# Substitutions in an antibody Fv against ribosomal protein eL38

The binder covered a patch of helix, strands and loops on the eukaryotic large ribosomal subunit protein eL38, where lysines and arginines mixed with acidic and hydrophobic side chains. All structures and binding effects described here were computed, not measured.

Target sequence: MMHPQKFVQSRPFSPLARGTWSSRTSNKMPRKIEEIKDFLLTARRKDAKSVKIKKNKDNVKFKVRCSRYLYTLVITDKEKAEKLKQSLPPGLAVKELK

Starting design: VH: QVQLQESGPGLVKPSETLSLTCTVSGFSKTSSEDHWVRQAPGKGLEWLGVINSGGDTDYNTPFTSRLTISVDTSKNQFSLKLSSVTAADTAVYYCARESTPAIAHWGQGTLVTVSS VL: EIVLTQSPDFQSVTPKEKVTITCRASQSIDEVLHWYQQKPDQSPKLLIKHANILLSGIPSRFSGSGSGTDFTLTINSLEAEDAATYYCQQSYSEIYTFGQGTKLEIK

Predicted structure:
Amino acid sequence: MMHPQKFVQSRPFSPLARGTWSSRTSNKMPRKIEEIKDFLLTARRKDAKSVKIKKNKDNVKFKVRCSRYLYTLVITDKEKAEKLKQSLPPGLAVKELK
Amino acid sequence: QVQLQESGPGLVKPSETLSLTCTVSGFSKTSSEDHWVRQAPGKGLEWLGVINSGGDTDYNTPFTSRLTISVDTSKNQFSLKLSSVTAADTAVYYCARESTPAIAHWGQGTLVTVSS
Amino acid sequence: EIVLTQSPDFQSVTPKEKVTITCRASQSIDEVLHWYQQKPDQSPKLLIKHANILLSGIPSRFSGSGSGTDFTLTINSLEAEDAATYYCQQSYSEIYTFGQGTKLEIK
């Protein structure tokens, strides 16, 4: 039998194929959502893990982490932001950032 | 109001590289995901890949070795290069823009014929 | 890879009747399924996103339903201009896929 091991990277380092990179990471390209309804549906996905909320001077950012992507919604109307916060799925972990 | 327009040669020789550019006009958001989709004559839609404004890409598995998508945000353009083409690459090529999570805006499409 | 299988492949239909097209996913995609209409020699047009959200400007005779693996596009009272090919498409995974298409023709 040939030596199956040991030194599996005897070749010069090669960048992974482009598709290989995407298949191995959970932090793929960021995605921006434009509408509150689309954000709520994304937060309802089975692979949604958590939501982070950051209140800035001129807006509130909501970010939902799913297995592959981080989806971001930016809201400038603070009343709409508060309503969205209260409409998030009740079992989803929510963290408010400062 | 967002409009996309494909441009590039309509005829490509086998083994050469198919090269297309999509110009996006109209209202531009702070970020976007832009796609290439093709359709062989009489066949269904085939997704090729996506790029964001930062140049990050995802490619459909059969094309990972031959496909390059790039973006020029200063010109509101993104492009496709498909190397080593064969007659099987003859198709109408569409550029399109996603309004997450769906591909909402489509170009008119451009036929590229690979002639042996 | 998530495979979307549409049914039927082809249907000849009478105006004013109800048309139902199905799309079945090879694994759960929650509600992350979209429907497109493509008329001859035209680019695809997004009709419905997230399984059941009708886009602005699309006639109310179109509707969508489903979740998980089984999805349906319905045209409640078919109009002549609805003759087209319809595609479902998922954006749940990083590799987007389309169904094979359903062609509707008018009797």

Numbering is sequential along each chain. Binder residues are marked VH or VL, and unmarked residues belong to the target. Each trial started from the best design so far and was compared with it.

## Trial 1: VL D30W

In CDR-L1, VL D30 hydrogen-bonded to the K46 backbone, close to the like charge of D47. Tryptophan scored far below the starting design. No reliable pose emerged, perhaps because the bulky ring could not replace that bond.

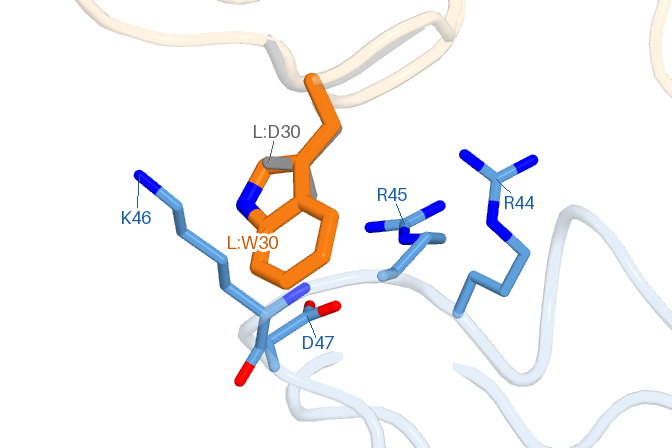
VL D30W, with the old side chain gray, the new one orange, and target R44, R45, K46 and D47 blue. Each close-up shows one of several predicted models, with close polar atoms joined by dashes; the text counts only contacts that most of the models share.

## Trial 2: VH E33P

VH E33, in CDR-H1, packed against R31. With proline, computed binding went up, and the substitution was kept. Proline also lay against R31, while the pose shifted and VL E31 lost its salt bridge to R44. The ring may have stiffened the loop while removing an unneeded charge.

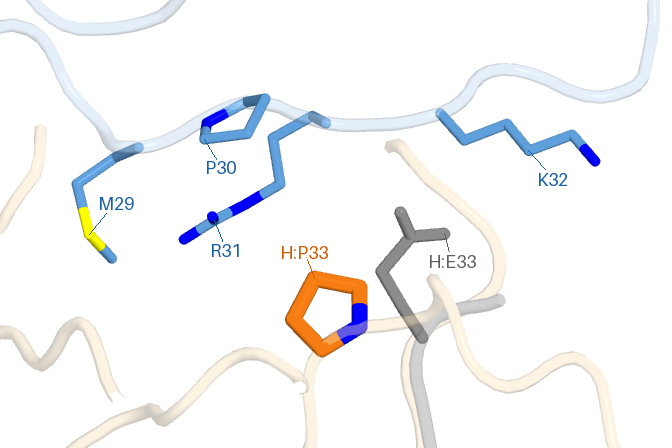
VH E33P beside target M29, P30, R31 and K32.

## Trial 3: VL V32L

VL V32 of CDR-L1 rested against R45. Leucine sent computed binding sharply down. The complex could not be modelled with confidence, possibly because there was little room for a longer side chain.

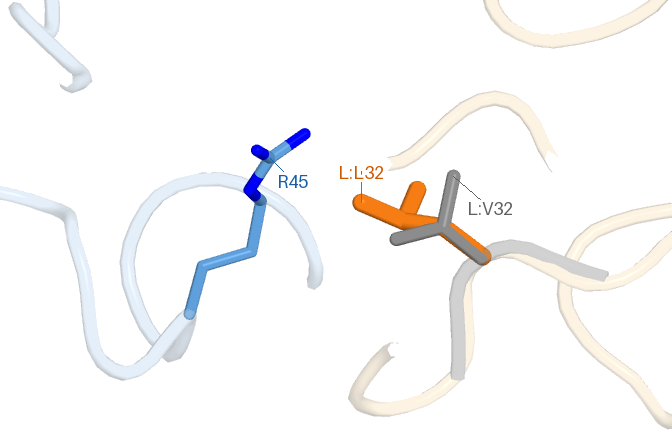
VL V32L beside target R45.

## Trial 4: VL K49R

The framework residue VL K49 formed salt bridges with E35 and D38. Arginine scored far above the best design so far and was carried forward. It packed against D38 and bridged to that residue alone. Its flat guanidinium group probably paired with this carboxylate better than lysine's amine had.

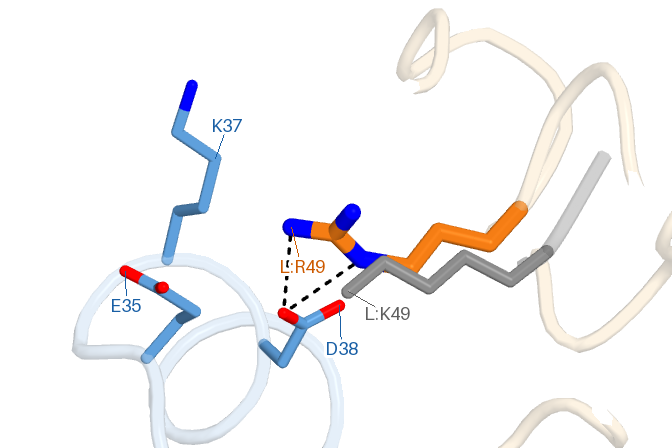
VL K49R with target E35, K37 and D38.

## Trial 5: VH D56R and VL E31D

VH D56 in CDR-H2 lay against K28, and VL E31 in CDR-L1 against L41. Together the substitutions brought computed binding far down, leaving no dependable pose. Arginine might have repelled K28, or the shorter aspartate might have fallen short of L41, but the effects were not separated.

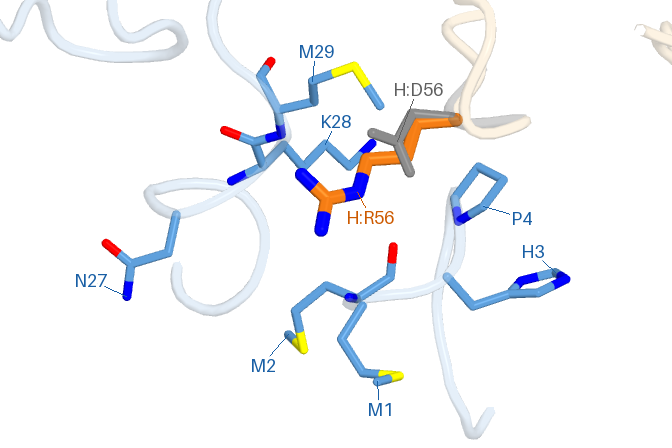
VH D56R near target N27, K28, M29 and the target's N-terminal residues.

## Trial 6: VH P33D and VH S53D

VH P33 packed against R31, while VH S53 in CDR-H2 only grazed M29. The pair scored below the best design so far. In a shifted pose, VH D33 made a salt bridge with R31 and VH D53 still grazed M29. The bridge may not have repaid the cost of desolvating the acids or losing proline, though neither substitution could be blamed alone.

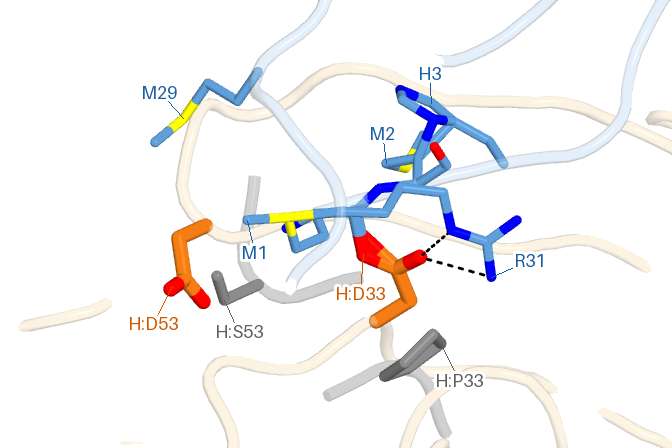
VH P33D and VH S53D near target M29 and R31.

## Trial 7: VH T57D

VH T57 in CDR-H2 made only slight contact with K28. Aspartate left computed binding about the same. It brushed R18 and K28, apparently too loosely for the opposite charges to matter.

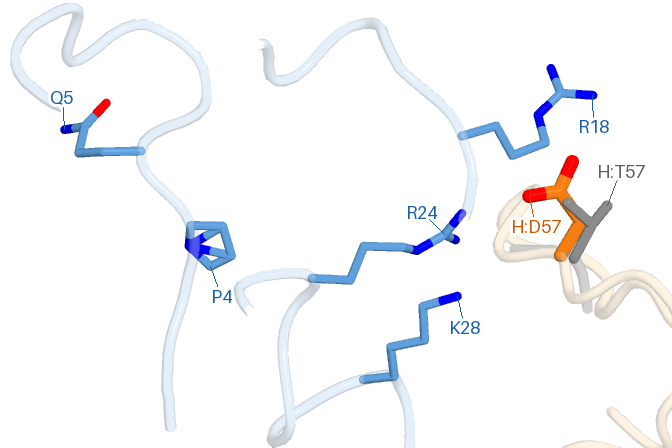
VH T57D with target R18, R24 and K28.

## Trial 8: VL R49Q

VL R49 held D38 through packing and a salt bridge. Computed binding went down steeply with glutamine, and the binder could not be placed reliably. A neutral amide cannot form that bridge, so the positive charge shared by lysine and arginine was probably important.

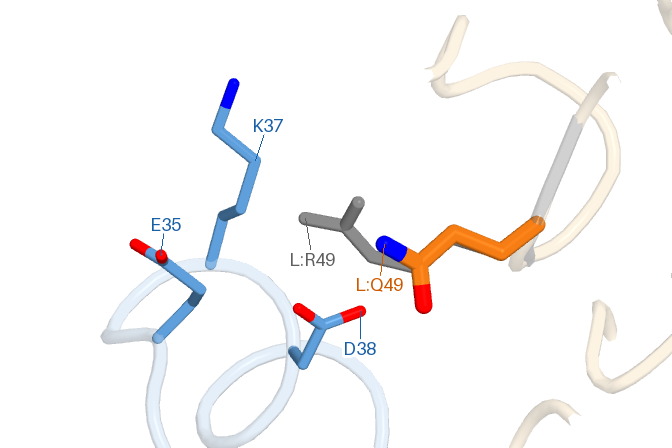
VL R49Q with target E35, K37 and D38.

## Trial 9: VH D56N

VH D56 sat against K28. Its neutral counterpart, asparagine, scored about level with the best design so far. It touched K28 and M29 lightly in a shifted pose, where R31 gained packing from VH T100 and lost a hydrogen bond from VL Y96. The negative charge seemed dispensable here.

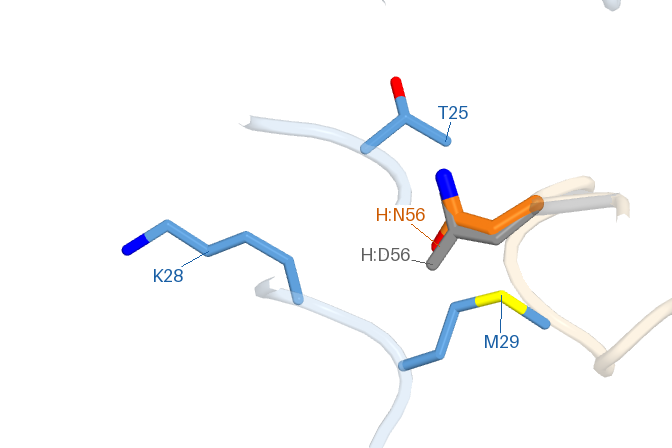
VH D56N near target T25, K28 and M29.

## Trial 10: VH S32Y

VH S32 in CDR-H1 had no consistent contact with the target. With tyrosine, computed binding was essentially unchanged. The new side chain packed against E34 and hydrogen-bonded to it, but VL Y96 lost its bond to R31, which may have offset the gain.

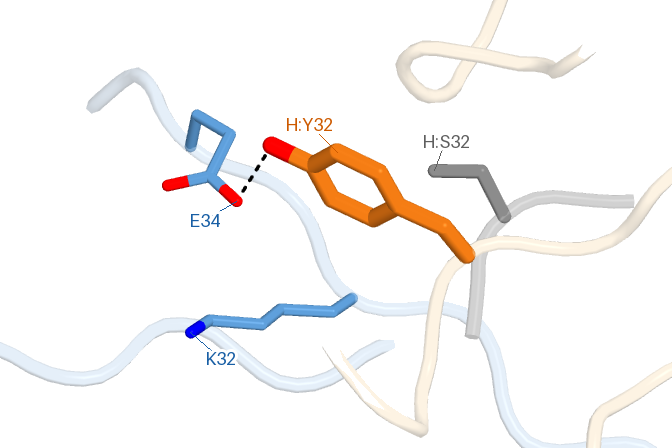
VH S32Y beside target K32 and E34.

## Trial 11: VH S32P and VL Y96W

VH S32 lacked a steady partner, whereas VL Y96 in CDR-L3 hydrogen-bonded to R31. This variant scored above the best design so far, and both substitutions were kept. The new proline also lacked a steady partner, and tryptophan only skimmed R31, which now packed against VH T100 instead of VH P33. These contacts did not clearly explain the gain, and neither substitution could be credited alone.

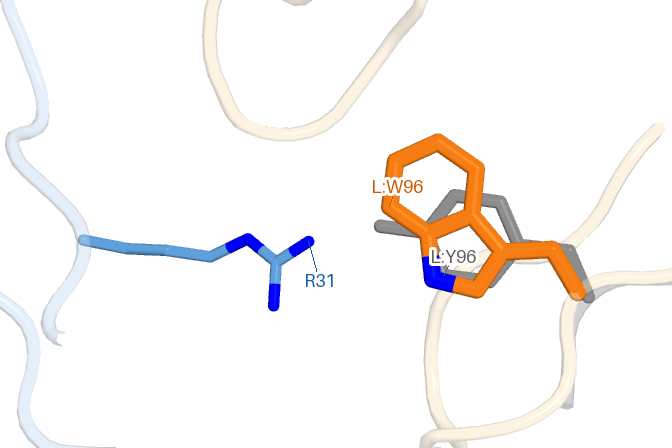
VL Y96W beside target R31.

## Trial 12: VH H35Q

VH H35 of CDR-H1 just reached R31. Glutamine took computed binding down. Its own contact was equally faint, but the pose moved, VH T30 left K32, and VH D56 lost a hydrogen bond to the M29 backbone. Histidine may have helped support the surrounding loops.

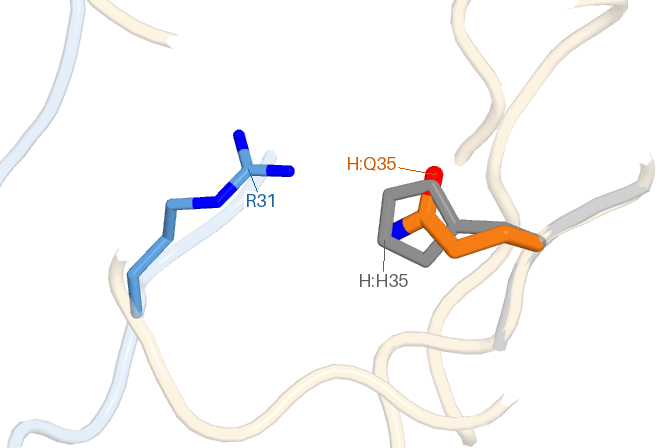
VH H35Q near target R31.

## Trial 13: VL S91M

In CDR-L3, VL S91 made marginal contact with R45. The methionine variant scored below the best design so far. That contact stayed marginal, and the binder shifted. VL W96 gained packing against R31 and Y69, while VL E94 left Y69 and VH D56 lost its bond to the M29 backbone. The added bulk probably disturbed the wider fit.

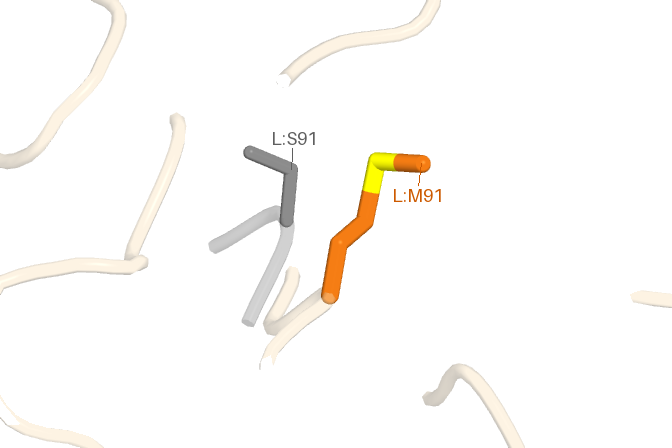
A close-up of VL S91M, with no target residue near enough to be drawn.

## Trial 14: VL E94Y

VL E94 in CDR-L3 lay against R68 and Y69. Computed binding held roughly steady with tyrosine, which kept both contacts. Elsewhere, VH P33 replaced VH T100 against R31, VL Y92 met D47, and VL D30 was no longer close to D47. These rearrangements apparently balanced out.

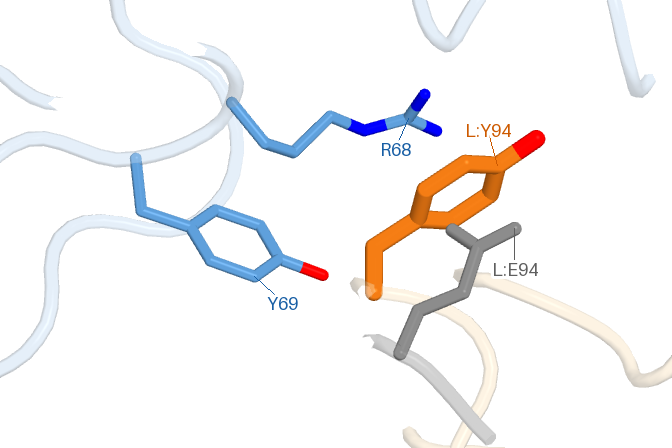
VL E94Y with target R68 and Y69.

## Trial 15: VL V32Q

VL V32 packed against R45. Glutamine scored far below the best design so far. It still met R45, and the like-charge contact between VL D30 and D47 disappeared, so the contacts did not explain the drop. Together with the leucine result, this suggested a preference for a short, β-branched side chain.

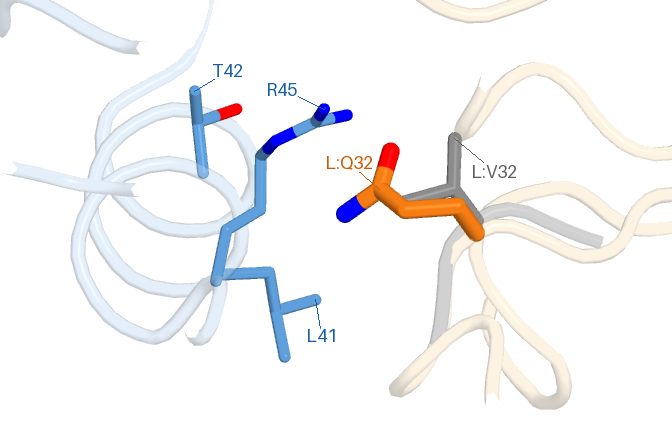
VL V32Q with target L41, T42 and R45.

## Trial 16: VL E94S

VL E94, still resting on R68 and Y69, was shortened to serine. Computed binding hardly moved. Serine touched the same residues as glutamate and tyrosine had, suggesting that neither size nor charge mattered much here.

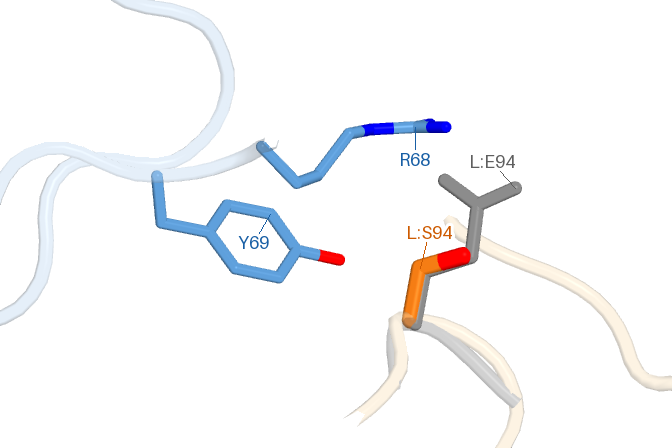
VL E94S with target R68 and Y69.

## Trial 17: VL D30E

VL D30 packed against R45 and K46 and hydrogen-bonded to the K46 backbone, near D47. With glutamate, computed binding went down. It kept the packing and the bond and avoided D47, but VL E31 lost contact with L41, and VL V32 with R45. The extra methylene may have nudged CDR-L1 away from the target.

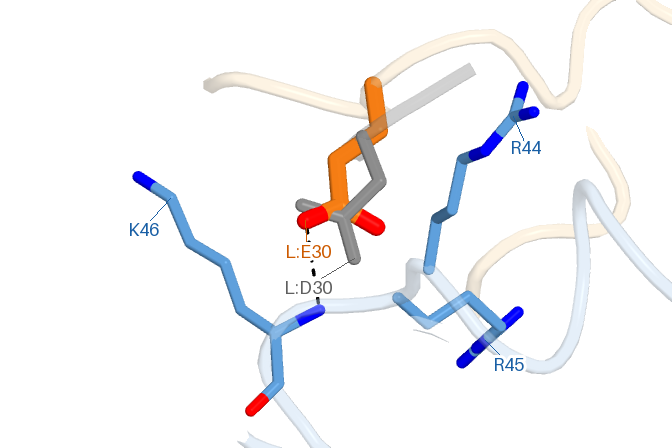
VL D30E beside target R44, R45 and K46.

## The best design

The best design came from trial 11 and scored far above the start. It carried VH S32P, VH E33P, VL K49R and VL Y96W, and its interface was predicted with confidence.

Final design: VH: QVQLQESGPGLVKPSETLSLTCTVSGFSKTSPPDHWVRQAPGKGLEWLGVINSGGDTDYNTPFTSRLTISVDTSKNQFSLKLSSVTAADTAVYYCARESTPAIAHWGQGTLVTVSS VL: EIVLTQSPDFQSVTPKEKVTITCRASQSIDEVLHWYQQKPDQSPKLLIRHANILLSGIPSRFSGSGSGTDFTLTINSLEAEDAATYYCQQSYSEIWTFGQGTKLEIK

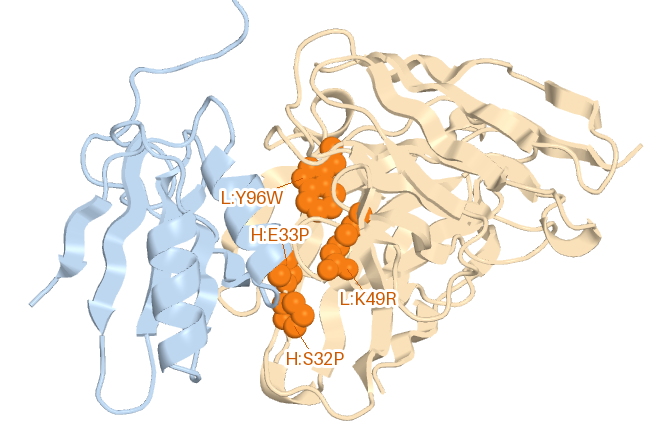
The whole final complex, with the target pale blue, the binder pale orange and side chains differing from the start as orange spheres.

## What this target wants from a binder

The predictions favored a positive side chain at VL 49, preferably arginine, paired with D38. Beside it, VL H50 hydrogen-bonded to D38 and VL I53 met K37. Around R45 and K46, they favored short side chains, aspartate at VL 30 and valine at VL 32, with VL Y92 also holding R45.

On the other chain, VH E98 supplied the salt bridge to R31, VH T100 packed against R31, I33 and Y71, and CDR-H2 covered K28, M29 and Y69. VH E98 and VH T100, like VL H50, VL I53 and VL Y92, were never varied. The predictions preferred proline at VH 33, histidine at VH 35, serine at VL 91, and VH P32 together with VL W96. VL 94 tolerated quite different side chains.

The changes to avoid, according to the predictions, were longer side chains at VL 30, VL 32 or VL 91, loss of charge at VL 49, and the pairs VH D56R with VL E31D and VH P33D with VH S53D. A new salt bridge or hydrogen bond did not guarantee higher computed binding.